# Mutating a nanobody against a TfoX domain protein

The target was a TfoX N-terminal domain-containing protein from Aurantimonas. Its binding site spanned strands, loops and part of a helix, mixing aromatic, aliphatic and charged side chains.

Target sequence: MDEDFLRELFASVPGFRIRRMFGEQGIYAGDRILALVVDGELYLKSDTETDAIYEAEGLRNWHYARTGRSPVRMPYYRMPDAAFDDPDEAERWIALADGASRRAARTKGAAKPKGEPKRPRWGTQTPKA

Starting nanobody: QVQLQESGGGLVQPGGSLRLSCAASGFTVGDSWMSWVRQAPGEGREWVSSIIYDGSSIYYADSVKGRFTIARDNVKNTLYLLMDSLKSDDTAVYYCARLDLDTGRISWGQGTQVTVSS

A model of the two together, with the target as the first chain:
Amino acid sequence: MDEDFLRELFASVPGFRIRRMFGEQGIYAGDRILALVVDGELYLKSDTETDAIYEAEGLRNWHYARTGRSPVRMPYYRMPDAAFDDPDEAERWIALADGASRRAARTKGAAKPKGEPKRPRWGTQTPKA
Amino acid sequence: QVQLQESGGGLVQPGGSLRLSCAASGFTVGDSWMSWVRQAPGEGREWVSSIIYDGSSIYYADSVKGRFTIARDNVKNTLYLLMDSLKSDDTAVYYCARLDLDTGRISWGQGTQVTVSS
């Protein structure tokens, strides 16, 4: 997908960047993934809090097949086609993806350097077990 | 804990072949988005190939299409890169990588050196 188009579409995202290290395009806010372009289609990051919102709009879940098993459903849903031409809609759907991305970052945690200020770069600090 | 360990690199003449291996632990290779990435001296990292668990989702950089083959062995939990018709431009450290699709974090192996020289 055209990179200038993606930059305009995600203009509301601080630290916007595209990574191509896995053969497709990963769309990031700093070090957190927000979206994927897979086979030319844009998918937004979701989670258990936002899955139903996408499903209520009939938006397709990204999934992959497994031999002899049910498909694996990935935490990603198609961006609505209407959002590509409507900046207010694009911002709304991107905010849902950003929320899911922030929740995933808090759940996975991040290493904290010794002697760091109380507020880490991620905006949260994972409790030590 | 996710761990990736590459092996199989070495010195080879132009036109030669090598097979790289990436032994994985802490996750299942067959359930993951796995990639090979290389870095030549003084250059940035360059994506080489990826395989995703749907069995049909295999991707190559244009520079290696037709010469390199990505494969996996789910019993050994190991990723492979079969390299044929090697050229001097293929000289690099080759890294195995795993993308965590939930967080977007990439886990890297230590790398294995491939040197193509006459």

Residues are numbered sequentially along each chain, without an antibody numbering scheme. All structures and binding effects here were predicted, and none was measured in an experiment. Each candidate was built on, and compared with, the best design so far, called the incumbent.

## Y53V + G104S

Y53V + G104S was predicted to diminish binding sharply. In the starting binder, Tyr53 in CDR2 lay against target Tyr64 and Arg66, while the backbone of CDR3's Gly104 hydrogen-bonded to target Tyr28. The candidate could not be placed reliably, leaving the cause unresolved.

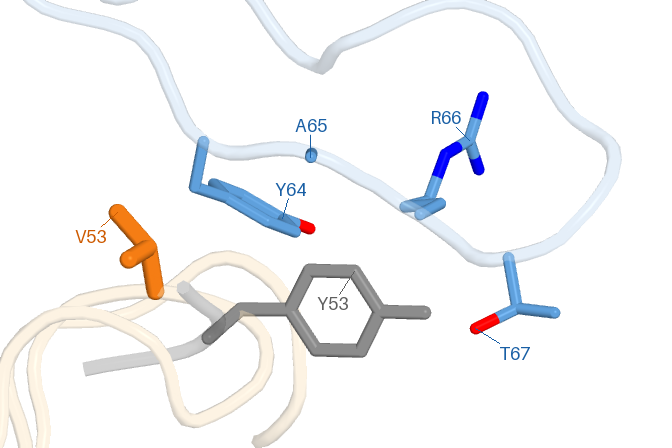
Y53V near target Tyr64 and Arg66, with the old side chain gray, the new one orange and target residues blue. These views use one predicted model apiece and draw its polar contacts as dashes; the text follows the consensus of the predictions, so the two can differ.

## V29F + G55E + L99F

Predicted to boost binding, V29F + G55E + L99F became the incumbent. Binder Leu99 had touched only target Phe22, whereas Phe99 also reached Met21, Ile33 and Leu36. The larger ring plausibly filled this hydrophobic patch better. Binder positions 29 and 55 made no consistent contact before or after, though they may have contributed indirectly.

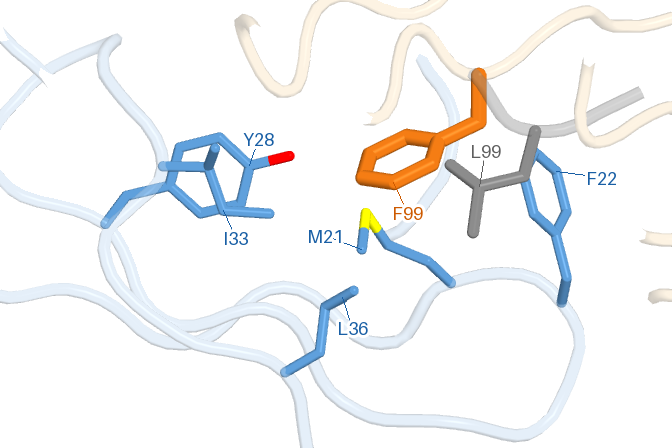
L99F among target Met21, Phe22, Ile33 and Leu36.

## W33N + S50M + Y53M

W33N + S50M + Y53M greatly diminished predicted binding. Binder Trp33 had covered target Phe22, Glu24, Leu36 and Trp62; asparagine instead hydrogen-bonded to target Tyr64. Both new methionines made contact, but the pose moved and position 53 lost its hydrogen bond to target Arg66. Giving up tryptophan's broad surface was one likely cost.

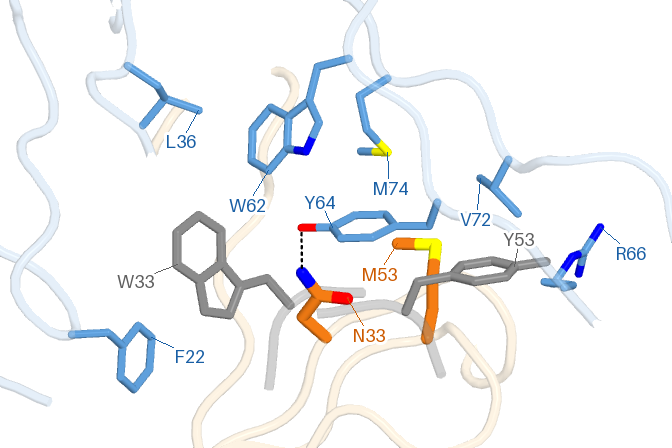
Y53M and W33N near target Phe22, Trp62 and Tyr64.

## Y53F + F99L

Y53F + F99L left predicted binding about the same, so the incumbent stayed. Without a hydroxyl, binder Phe53 made no hydrogen bond to target Arg66, and binder Leu99 fell short of target Ile33 and Leu36. The contacts did not explain why these losses cost so little.

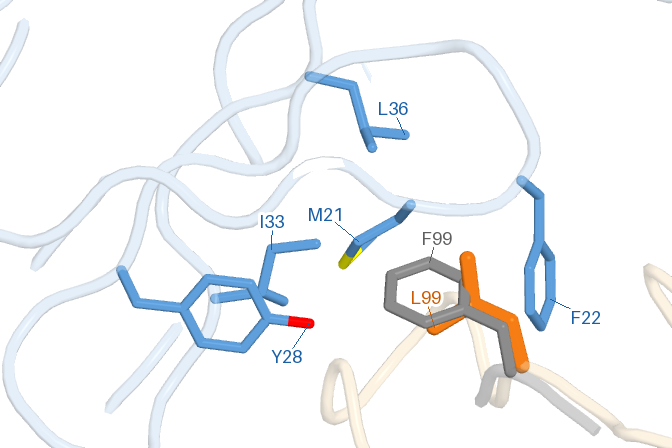
F99L beside target Met21, Phe22, Ile33 and Leu36.

## Y53Q + R105K

Predicted binding was also essentially unchanged by Y53Q + R105K, which was not kept. Binder Gln53 retained target Val72 and Met74 but released Tyr64 and Arg66. Binder Arg105 had sat near the similarly positive target Lys112, while its replacement made no lasting contact. Reduced repulsion may have offset lost packing.

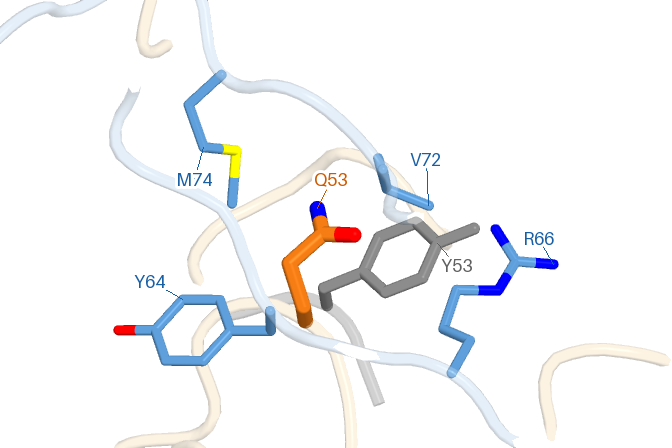
Y53Q near target Tyr64, Arg66, Val72 and Met74.

## A97Y + I106F

A97Y + I106F was predicted to diminish binding. Binder Ala97 had touched target Phe22, but tyrosine met target Trp122 instead. Binder Phe106 added target Arg19 and Arg119 to isoleucine's partners, while framework Trp47 lost target Gly23. The extra bulk may have disturbed the fit around Phe22.

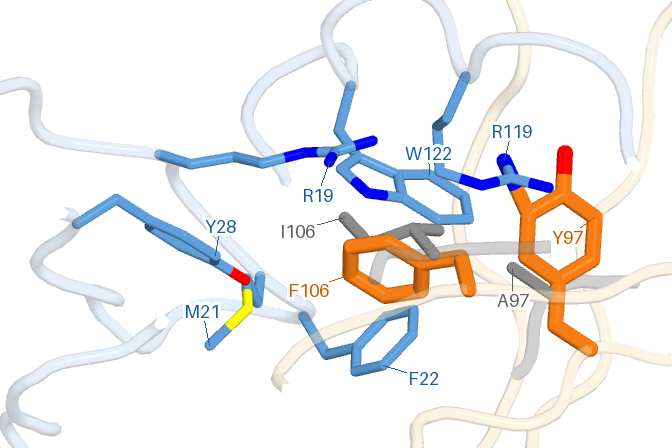
I106F and A97Y with target Met21, Phe22 and Trp122.

## S35A + R105K

S35A + R105K boosted predicted binding and was carried forward. Binder Ala35 touched target Phe22 as serine had, perhaps offering the ring a better nonpolar neighbor. Binder Lys105 still faced a positive charge, now target Lys108. As the pose adjusted, binder Ser50 hydrogen-bonded to the Phe22 backbone and binder Leu101 reached target Pro75. Neither mutation could be credited alone.

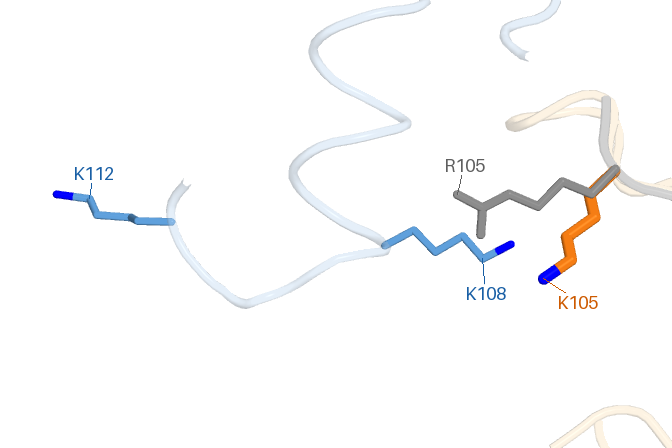
R105K near target Lys108 and Lys112.

## Y53P + F99L

With Y53P + F99L, predicted binding diminished. Binder Pro53 kept target Tyr64 but lost Val72 and Met74, and binder Leu99 kept target Phe22 but lost Met21 and Leu36. Both loops covered less hydrophobic surface, a plausible reason for the decline.

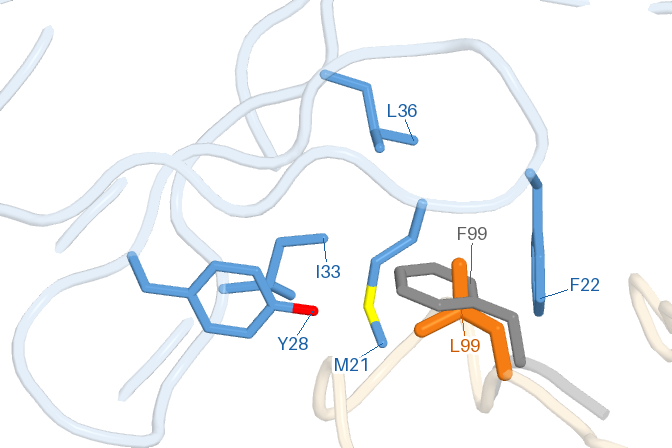
F99L alongside target Met21, Phe22 and Leu36.

## D31P + A97L

D31P + A97L was predicted to diminish binding severely. Binder position 31 moved from target Val72 to Met74 and Pro75, while position 97 again traded target Phe22 for Trp122. The repositioned binder also lost its Ser50 hydrogen bond. Either a stiffer CDR1 or crowding at 97 could have been responsible.

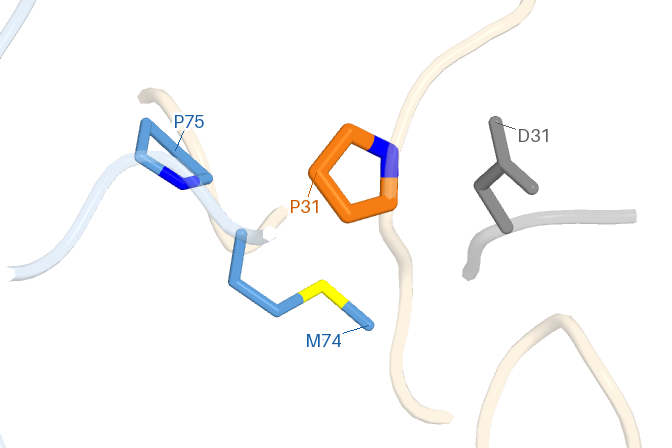
D31P near target Met74 and Pro75, with the old binder overlaid on the new pose.

## W33H + Y53S + A97F

Modelled binding diminished steeply with W33H + Y53S + A97F. Binder His33 only grazed target Glu24, where tryptophan had packed broadly, and binder Ser53 retained just target Val72. Binder Phe97 left target Phe22 and merely brushed Met21. Shrinking aromatic residues while enlarging a small one apparently undid the fit.

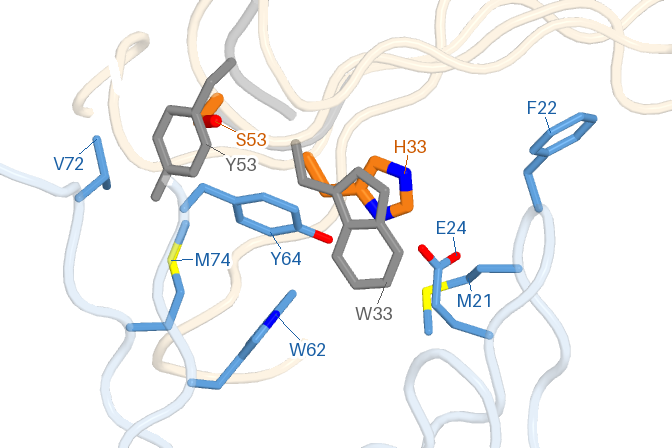
W33H and Y53S with target Phe22, Glu24, Trp62 and Val72.

## Y53Q + S57G

Y53Q + S57G was predicted to boost binding, giving a new incumbent. Binder Gln53 held target Val72 and Met74 but gave up Tyr64, which position 57 skimmed before and after. Binder Tyr59 gained a hydrogen bond to that tyrosine, although binder Ser50 lost its bond to the target backbone. Glycine's flexibility may have helped CDR2 settle, but its effect was not isolated.

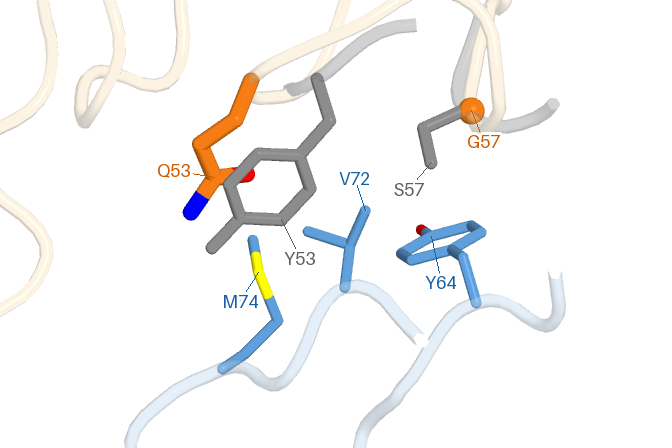
Y53Q and S57G near target Tyr64, Val72 and Met74, with the old binder overlaid on the new pose.

## I52V + D100Y

I52V + D100Y strongly diminished predicted binding. Binder Ile52 had spanned target Tyr64, Val72 and Met74, whereas the shorter valine reached only Tyr64. Binder Asp100 had formed a salt bridge with target Lys108, and the uncharged tyrosine found no stable partner. Lost packing and lost charge pairing may both have mattered.

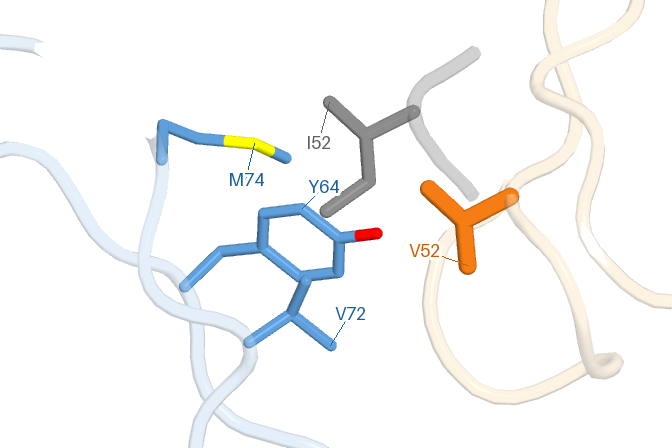
I52V beside target Tyr64, Val72 and Met74.

## F99W + L101E

The F99W + L101E candidate was predicted to diminish binding. Binder Trp99 kept phenylalanine's partners and added target Trp62 and Tyr76. Binder Glu101 lost leucine's packing against those same rings, though its backbone hydrogen bond to Tyr76 survived. Placing a carboxylate on this nonpolar surface may have outweighed any gain.

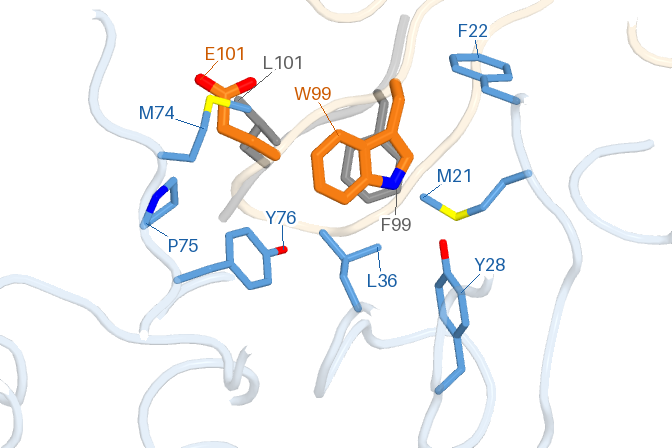
F99W and L101E among target Phe22, Met74, Pro75 and Tyr76.

## Y59I + F99N

Y59I + F99N diminished predicted binding by a wide margin. The mutations removed the binder hydroxyl available to target Tyr64 and the ring that covered target Met21, Phe22, Ile33 and Leu36. No dependable pose emerged, so the new contacts were unknown.

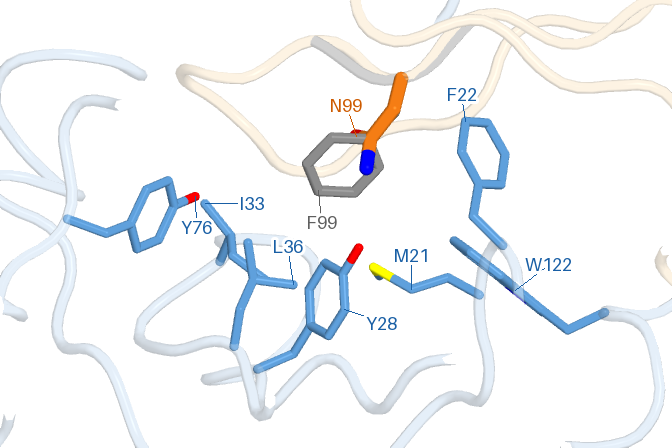
F99N near target Met21, Phe22, Ile33 and Leu36, with the candidate overlaid on the earlier pose.

## A35K + Q53F

A35K + Q53F was predicted to diminish binding greatly. Binder Lys35 formed a salt bridge with target Glu24 in place of alanine's Phe22 contact, and binder Phe53 regained target Tyr64. However, binder Trp33 came away from target Phe22 and Leu36. The long, charged lysine probably disrupted packing worth more than its salt bridge.

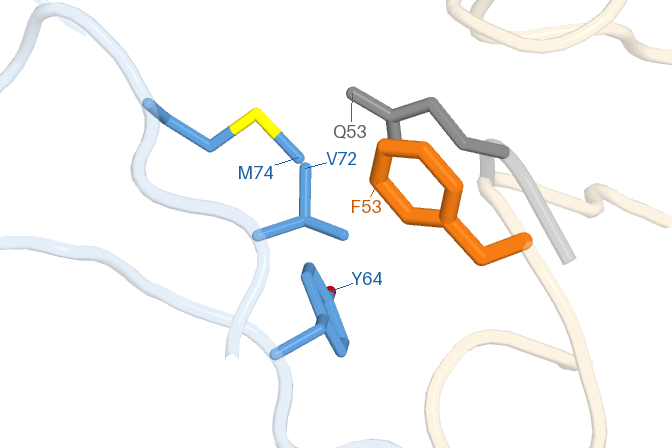
Q53F near target Tyr64, Val72 and Met74, with the old binder overlaid on the new pose.

## F99L + K105D

Predicted binding diminished with F99L + K105D. Binder Leu99 lost target Ile33 and Leu36. Binder Asp105 paired with target Lys108, but binder Asp100 lost its own bridge to that lysine. The salt bridge had simply changed hands, seemingly leaving little to offset the thinner packing.

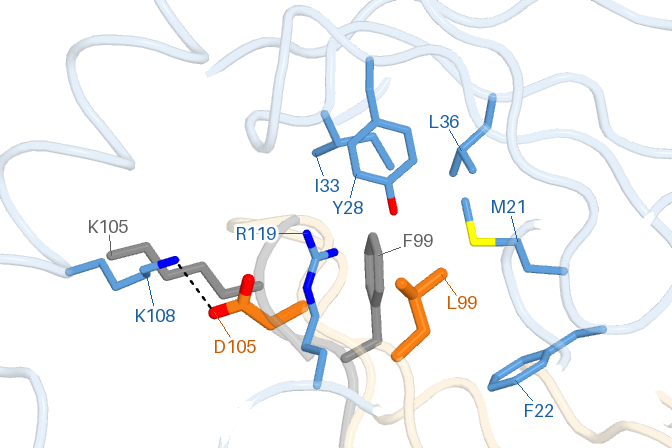
F99L and K105D with target Phe22, Ile33, Leu36 and Lys108.

## S50Y + D100E

S50Y + D100E was predicted to diminish binding sharply. Binder Tyr50 still touched target Phe22, and binder Glu100 preserved the bridge to target Lys108. Yet the pose changed, separating binder Trp33 from target Glu24 and Leu36, and binder Leu101 from target Trp62. The larger side chains may have pushed their neighbors out of place.

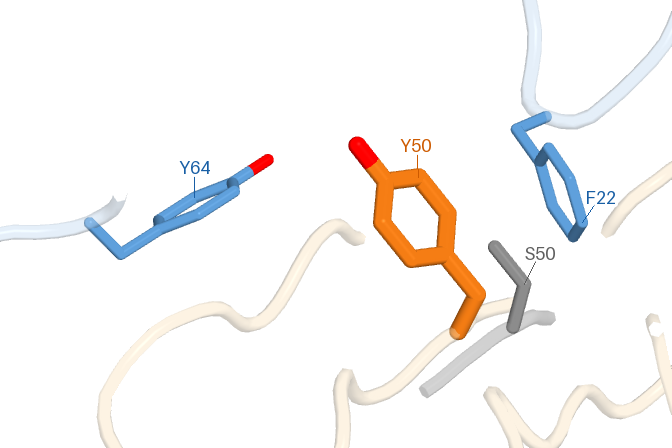
S50Y beside target Phe22 and Tyr64.

## What the predictions favored

The best design carried V29F + S35A + Y53Q + G55E + S57G + L99F + R105K. It had a confidently modelled interface and was predicted to bind far better than the starting nanobody.

Final sequence: QVQLQESGGGLVQPGGSLRLSCAASGFTFGDSWMAWVRQAPGEGREWVSSIIQDESGIYYADSVKGRFTIARDNVKNTLYLLMDSLKSDDTAVYYCARFDLDTGKISWGQGTQVTVSS

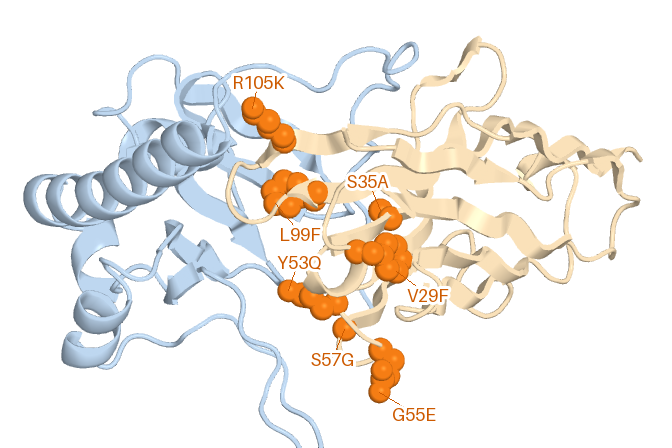
The final complex, with the target pale blue, the binder pale orange and side chains changed from the start as orange spheres.

Because mutations always came in groups, the preferences at individual positions remained inferences. The predictions favored a close hydrophobic fit around target Phe22, built from the binder's aromatic Trp33, Trp47 and Phe99 and its small Ala35, Ser50 and Ala97. Leucine at 99 was tolerated in one candidate but generally covered less surface.

Nearby, they favored aliphatic side chains: binder Ile52 against target Tyr64, Val72 and Met74, and binder Leu101 against target Trp62 and Tyr76. Position 53 did not need a ring. Binder Tyr59 and the Gly104 backbone supplied hydrogen bonds, while the binder's acidic Asp54, Glu55, Asp100 and Asp102 paired with target Arg66, Arg69, Lys108 and Lys45, respectively.

The predictions disfavored candidates with bulk at binder positions 35, 50 or 97, a smaller residue at 33, or strongly polar replacements at 99 or 101. They also argued against gaining a salt bridge at the expense of the packing around target Phe22.